Editing a minibinder against an NTF2 fold immunity protein

The surface covered by this binder consisted of an exposed β-strand edge, the helices beside it and several loops, together presenting a mix of aromatic and charged side chains. It belonged to an NTF2 fold immunity protein domain-containing protein from Pseudomonadota, and the sequence used may be just one domain. All structures and outcomes here came from computer prediction, so real binding could differ.

Target: MDEIELKAYLTERVLSFCTRWNSIENTLYTERTAEEDKLRQELPVAEFHYAKQTDWFTLLSEQIAPLFDDFCTDKPRIYGGKVRNSFGFPSKFNGCDHPLEVQITLKNKSRAEIYIKTNTKFEDEYLFIALKKADEWRIDSYKNRRYGNEKWSVQIL

Starting 80-residue binder: MRRRRVLRLIMEEKIKIPPDELYLFIEEFLEERGGEVVIYVKIGGVDIYFFYTDDNLAVFIAYPNYITIYTFEYEEEKER

A model of the two together, with the target as the first chain:
Amino acid sequence: MDEIELKAYLTERVLSFCTRWNSIENTLYTERTAEEDKLRQELPVAEFHYAKQTDWFTLLSEQIAPLFDDFCTDKPRIYGGKVRNSFGFPSKFNGCDHPLEVQITLKNKSRAEIYIKTNTKFEDEYLFIALKKADEWRIDSYKNRRYGNEKWSVQIL
Amino acid sequence: MRRRRVLRLIMEEKIKIPPDELYLFIEEFLEERGGEVVIYVKIGGVDIYFFYTDDNLAVFIAYPNYITIYTFEYEEEKER
Repeated sequence: MDEIELKAYLTERVLSFCTRWNSIENTLYTERTAEEDKLRQELPVAEFHYAKQTDWFTLLSEQIAPLFDDFCTDKPRIYGGKVRNSFGFPSKFNGCDHPLEVQITLKNKSRAEIYIKTNTKFEDEYLFIALKKADEWRIDSYKNRRYGNEKWSVQIL
Repeated sequence: MRRRRVLRLIMEEKIKIPPDELYLFIEEFLEERGGEVVIYVKIGGVDIYFFYTDDNLAVFIAYPNYITIYTFEYEEEKER
């Protein structure tokens, strides 16, 4: 695979991952919010936090596990990963499904950096690290930054 | 024209952390993002942590079964 083909491949892989992740996260957040709003209407404030709720974290784990299997390195992840991940708003990769700019830097034979600039109201920028193992390229980690700040914030993948 | 600073919510995040790992999770979170716990409050069985980073205020609300993290940033607001 030549360099042009590799960059196109990595771009498609990362954008597909971000799109599928955001879809899962946005759906779970919306449904959890609706259930929580219903509980607040039906229960006294003191009882609200002890009410039986859907196991949102099991649902999250079940839905993101295939994404980790397909797209990510299999390194140990104390937080994040298939089992201890989070969901919220905005989604982790907000704006990456419709990027303004994607730049791929091939650092060496087994490491690539994927920069994504978005048009979100926070002007989110993302930097993904992809690693090649056993002829497979996989997403290992990411950072983000906002509002044109030069400092990157490491995120839990 | 006089300027004021307001807090704007920029992220809400929910994660299930076992109660005996909460301290370690907060420590890792602070190390990754920079900062330290400034205020701790316990209200009705819920632990609440406030900490500052360089650019943000973060609030951890530790419910019995999960935590919610709210992240705020400052923005300037113009007055009429």

At the start, the binder's first strand paired with the target's edge strand, with backbone hydrogen bonds from binder E12 and K14 to target F89 and F87. The binder's first helix lay against target Y79, R84 and Q155, and its fifth strand reached target F57 and Y147. Each round edited the binder and was compared with the parent sequence, the best design up to that point.

In round 1, with K16→P, predicted binding came out stronger than for the parent sequence. In the loop after the binder's first strand, the lysine had touched only target F57, whereas the proline also packed against target R84 and N85. Its rigid ring may have settled the loop against the target, although binder I17 and F25 lost touch with target Y79. The edit was kept.

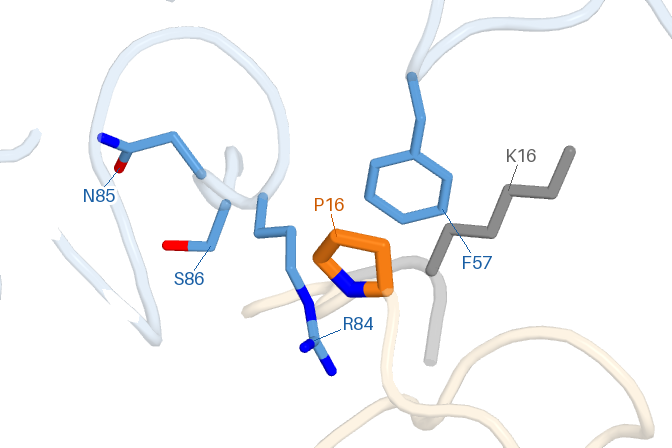
K16→P beside target F57, R84, N85 and S86, with the old side chain in gray, the new one in orange and target residues in blue. Only one of the repeated predictions is pictured each time, with dashes for its possible hydrogen bonds; some don't hold up in repeat predictions, and the text doesn't count them.

Round 2 tried T68→R, which was predicted to be unfavorable. The threonine, on the binder's fifth strand, had made no lasting contact. The arginine formed a salt bridge with target E36 but also sat near the positive target R32, while binder E12 lost its hold on target Y29. Repulsion and disturbance of the first strand probably outweighed the new bridge, and the edit was dropped.

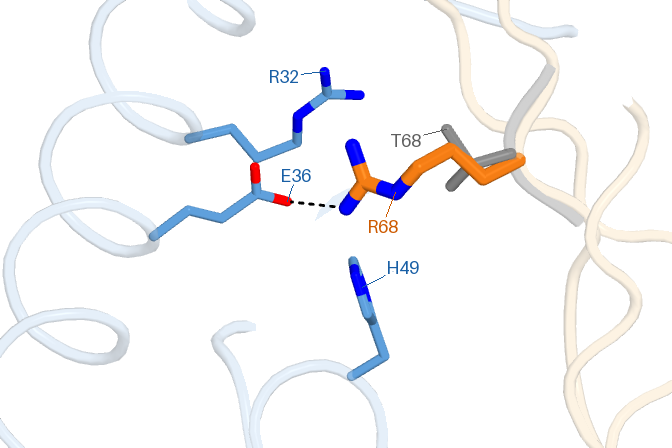
T68→R with target R32, E36 and H49.

In round 3, modelled binding after E73→R was better than that of the parent sequence. This fifth-strand glutamate had been only grazing target Y147, and the arginine packed against it. Binder I10 also gained a backbone hydrogen bond to target R146. A long side chain without a negative charge may have suited this patch better. R73 joined the parent sequence.

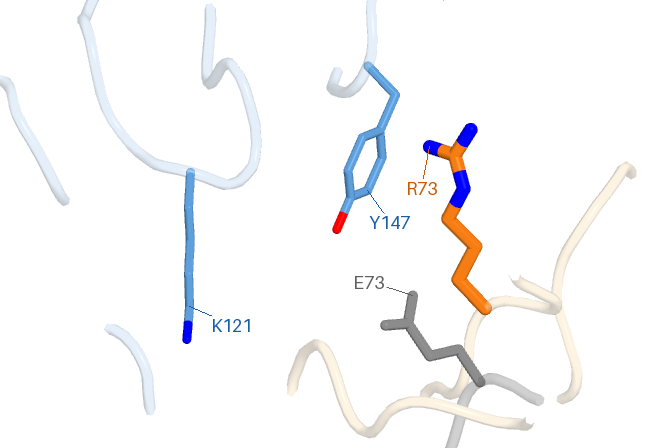
E73→R with target K121 and Y147.

In round 4, with P16→S present, the binder's hold was expected to loosen greatly. Serine kept the loop's contact with target F57 but lost the one with target R84. Since proline had also done better than lysine, its ring shape and backbone restraint seemed the likely advantage. Proline stayed.

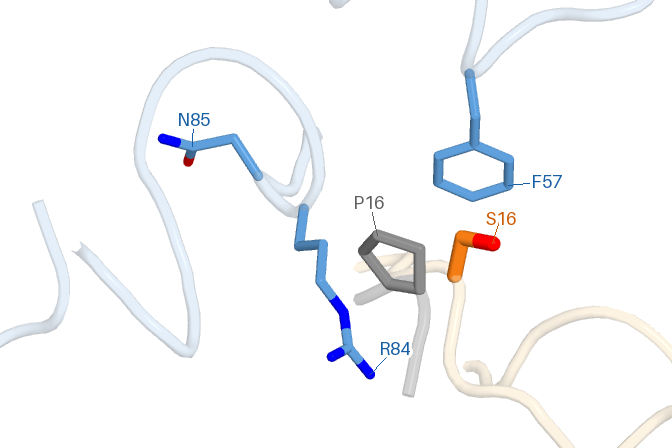
P16→S with target F57, R84 and N85.

With K14→W in round 5, computed binding came out about equal to that of the parent sequence. On the binder's first strand, tryptophan packed against target R32, F57 and F87 as lysine had, and kept the backbone pairing. It removed a positive charge from beside target R32, but this brought no evident net benefit, and the edit was not adopted.

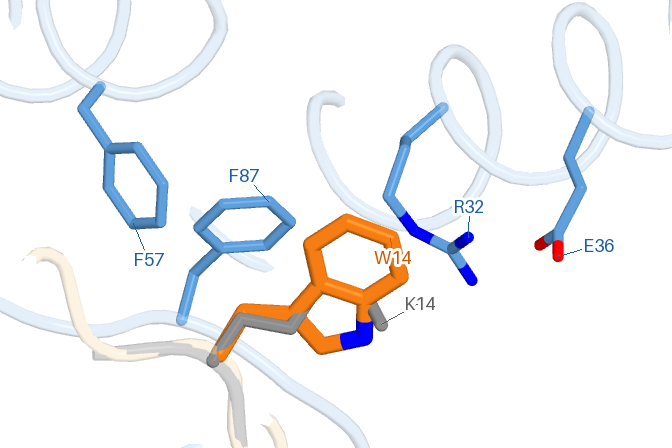
K14→W with target R32, E36, F57 and F87.

Round 6 combined E12→R + K14→R + F25→Y + R73→K, and the prediction was highly unfavorable. The model found no reliable placement for the binder, so the new contacts were unknown. The edits replaced both strand-pairing residues, along with those packing on target Y79 and I156 (binder F25) and on target Y147 (binder R73). Arginines near target R32 were a plausible problem, but no edit could be singled out and none was kept.

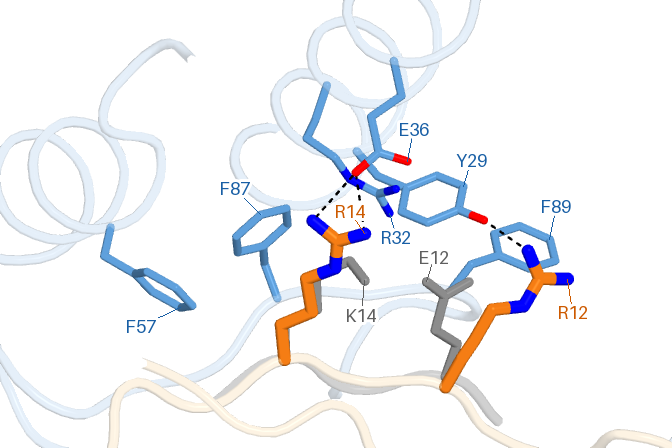
K14→R and E12→R with target Y29, R32, F57, F87 and F89.

Predicted binding after E21→L + Y66→N, in round 7, was worse than that of the parent sequence. Leucine in the binder's first helix gave up the glutamate's salt bridge to target R84 and found no replacement. Asparagine on the fifth strand still touched target F57, though without an aromatic ring to offer it. Either change could have been costly, and both were discarded.

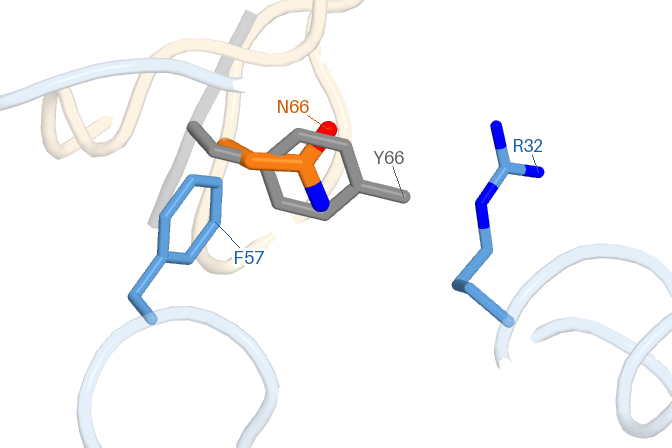
Y66→N with target R32 and F57.

In round 8, with R33→N in place, the binder's hold was expected to stay about the same. The arginine, in the first helix, had only brushed target S153, V154 and Q155, and the asparagine had similarly faint contact with target K151 and S153. The position seemed to contribute little in this design, and R33 remained.

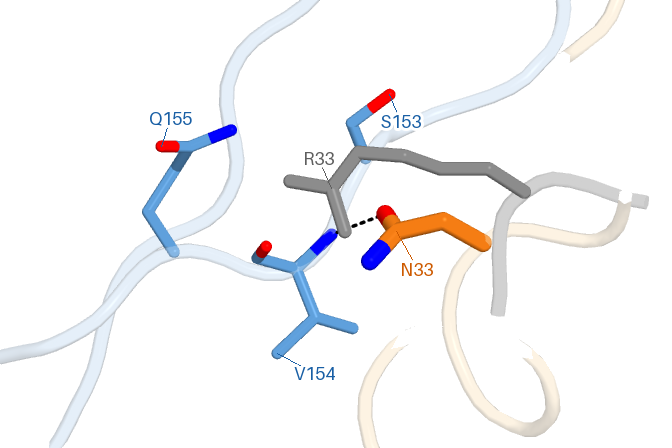
R33→N with target S153, V154 and Q155.

With I10→W in round 9, modelled binding came out weaker than for the parent sequence. The first-strand tryptophan kept the packing on target F122 and Y147 and added target K121, but the backbone hydrogen bond to target R146 disappeared. So did binder contacts with target V154 and I156, suggesting that the bulky ring had shifted the binder. It was not kept.

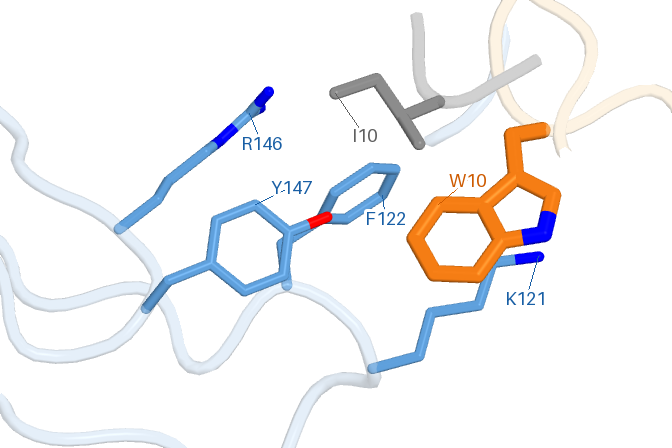
I10→W with target K121, F122, R146 and Y147.

Round 10 paired K14→F + E32→L, a combination predicted to be favorable. Phenylalanine kept the lysine's strand pairing and its packing on target R32, F57 and F87, and it also reached target Y29 with no like charge beside target R32. In the first helix, leucine traded a hydrogen bond to the backbone of target V154 for packing on both target V154 and I156. Better nonpolar fit at either site could explain the gain, though charge removal at binder position 14 had not been enough with tryptophan. Both edits were carried forward.

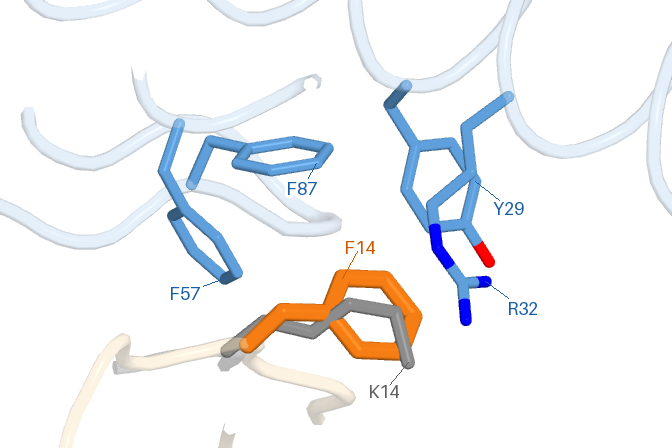
K14→F with target Y29, R32, F57 and F87.

In round 11, computed binding after R8→H + I10→A + I15→V + E75→L was better than that of the parent sequence. Binder positions 8 and 75, on the first and fifth strands, had lacked steady contacts. Now histidine packed on target F122, and leucine on target K121 and F122. The smaller A10 and V15 on the binder's first strand kept their contacts with target F122 and S86 respectively, while binder R73 left target Y147 for F122 and a salt bridge with D124. Fuller enclosure of the target's F122 ring was a likely explanation, but the edits were not separated. All four were kept.

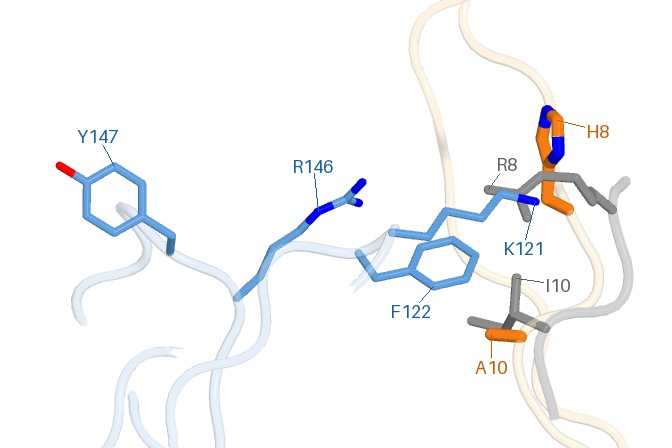
I10→A and R8→H with target K121, F122, R146 and Y147.

In round 12, with M11→R + G44→Y present, the binder's hold was expected to remain much as it was. The first-strand methionine had packed on target P90. Arginine instead touched target G88, formed a salt bridge with target E25 and hydrogen-bonded to the P90 backbone, gains perhaps offset by the nearby positive target K92. Binder loop position 44 made no steady contact before or after. Neither edit was adopted.

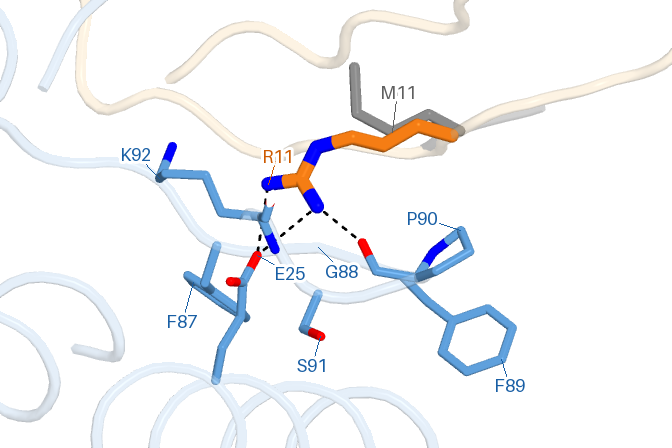
M11→R with target E25, G88, P90 and K92.

With E21→W in round 13, predicted binding came out far weaker than for the parent sequence. Tryptophan packed on target Y79 and R84, but the salt bridge to R84 was gone, and binder F25 and L32 in the same helix came away from target I156. Together with the leucine in round 7, this suggested that the position needed its negative charge more than extra packing. E21 stayed.

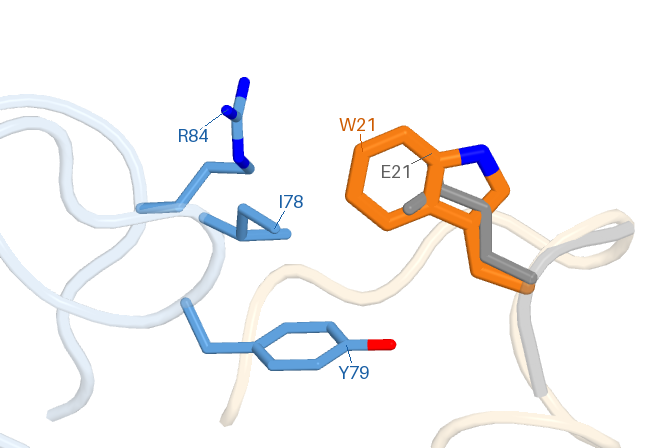
E21→W with target I78, Y79 and R84.

Round 14 introduced R33→I + L75→F, which the model rated unfavorable. Isoleucine lost the hydrogen bond that binder R33 by then made to target Q155. Phenylalanine on the fifth strand still touched target F122 but, unlike leucine, missed target K121. Asparagine had been tolerated at binder position 33 in an earlier design, which hinted at F75 as the cause without establishing it. Both edits were dropped.

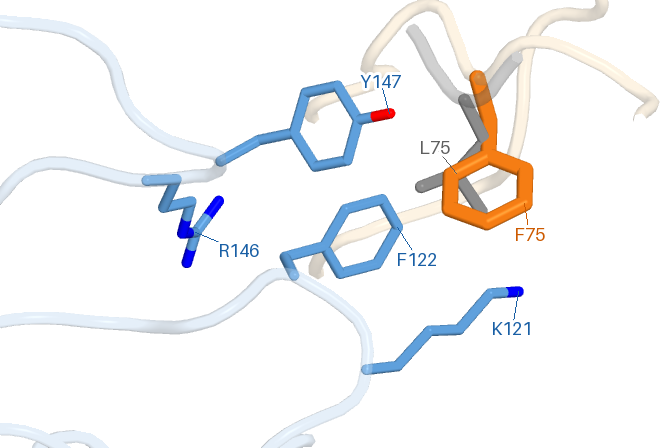
L75→F with target K121, F122, R146 and Y147.

Modelled binding after E13→V + F14→P + L32→Y + R33→S, in round 15, was far worse than that of the parent sequence. On the first strand, valine lost the hydrogen bond to target S86 and the salt bridge to target K92. Proline, which has no backbone NH to donate, lost the pairing with target F87 and the packing on target Y29 and F57. In the helix, tyrosine exchanged leucine's packing for a hydrogen bond to the target V154 backbone, and serine let go of target Q155. The broken strand pairing was a likely contributor among these losses, and nothing was kept.

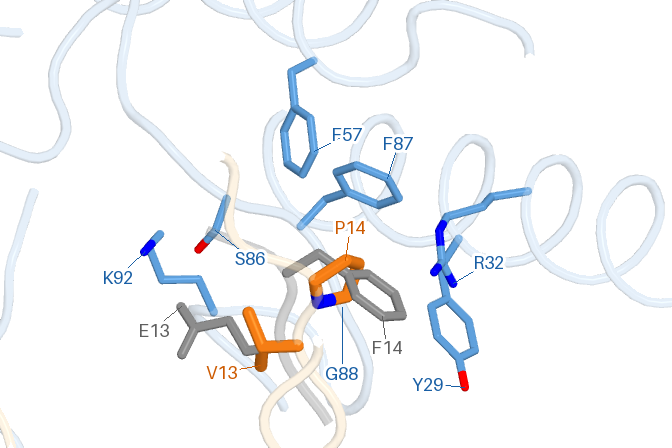
F14→P and E13→V with target Y29, R32, F57, S86, F87 and K92.

In round 16, with M11→S in place, the binder's hold was expected to be essentially unchanged. Serine only skimmed target F89 and P90, so the methionine's packing on P90 appeared to be worth little. The parent sequence retained M11.

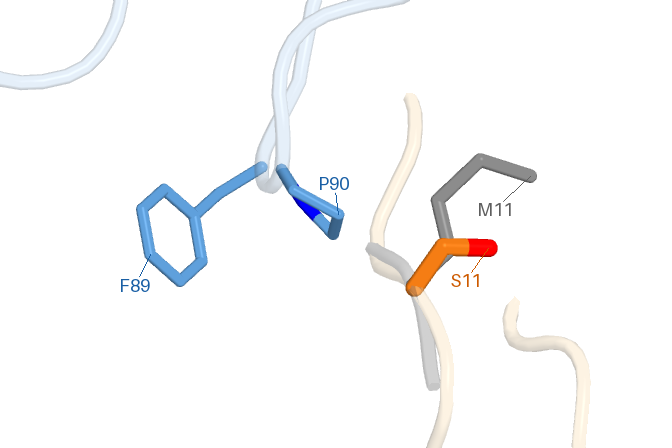
M11→S with target F89 and P90.

With R73→Q in round 17, computed binding came out level with that of the parent sequence. Glutamine lost the salt bridge to target D124 but escaped the like charge of target R146, and it packed on target F122 and Y147. These effects may have cancelled, suggesting that round 3 owed more to removing glutamate than to adding a positive charge. R73 stayed.

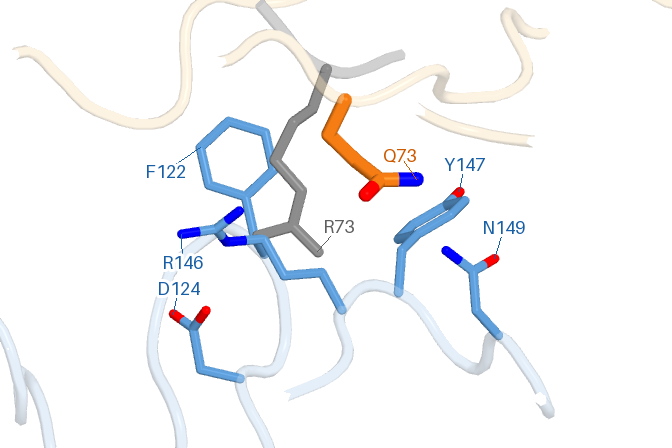
R73→Q with target F122, D124, R146 and Y147.

Round 18 tested M11→R alone, and it was predicted to have no appreciable effect. Arginine again replaced packing on target P90 with a bond to its backbone and a bridge to target E25, close to target K92. The neighboring binder E13 lost its bonds to target S86 and K92, which may have offset the gains. The edit was not taken up.

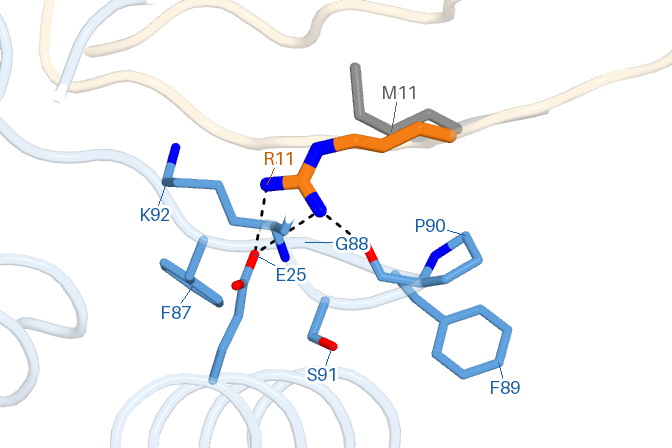
M11→R with target E25, G88, P90 and K92.

In round 19, predicted binding after E12→K + F14→N + V15→L + Y66→L was far worse than that of the parent sequence. No trustworthy bound arrangement emerged to show new contacts. The edits removed the side chain bonded to target Y29 and both rings packed on target F57, and enlarged the residue against target S86. As in round 6, binder position 12 had turned positive, but its share of the loss was unknown. The set was discarded.

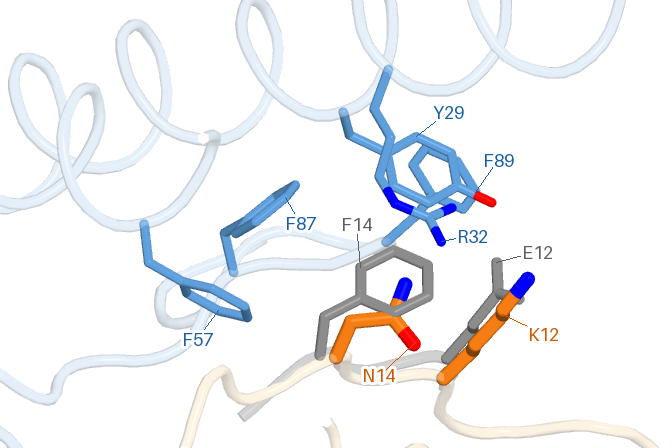
F14→N and E12→K, laid onto the earlier design's pose, with target Y29, R32, F57, F87 and F89.

The best design overall came from round 11 and carried R8→H + I10→A + K14→F + I15→V + K16→P + E32→L + E73→R + E75→L. It had a confidently modelled interface and was predicted to bind far better than the starting design.

Final binder: MRRRRVLHLAMEEFVPIPPDELYLFIEEFLELRGGEVVIYVKIGGVDIYFFYTDDNLAVFIAYPNYITIYTFRYLEEKER

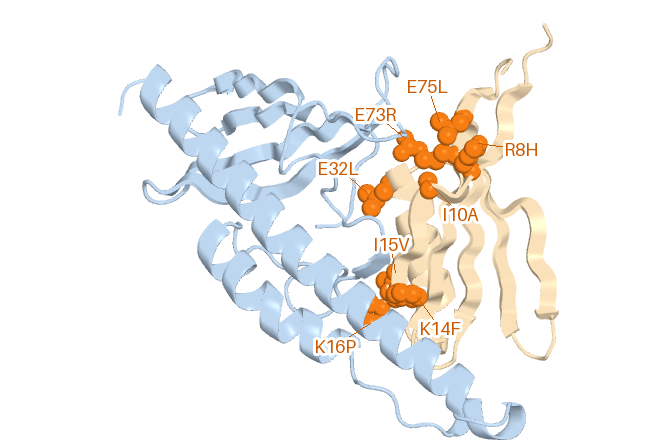
The whole final complex, with the target in pale blue, the binder in pale orange and side chains that differ from the start as orange spheres.

Overall, the predictions favored a binder strand paired through positions 12 and 14 with target F89 and F87. The best design had glutamates at binder positions 12 and 13 for target Y29, S86 and K92, and phenylalanine at 14 among target Y29, R32, F57 and F87, with binder Y66 also against F57. The clearest single-position preferences in the binder were proline at 16, against target F57 and R84, and glutamate at 21, opposite R84. Binder position 73 did better with arginine than glutamate, and glutamine later served about as well. On evidence from combined edits only, the predictions also favored leucine at binder position 32 against target V154 and I156, and binder H8, A10 and L75 around target F122. Binder position 11 tolerated varied side chains, and 33 accepted asparagine.

The predictions argued against tryptophan at binder positions 10 and 21, serine at 16, and arginine at 68 beside target R32. Proline at binder position 14 and a positive charge at 12 also looked best avoided, though both appeared only alongside other edits.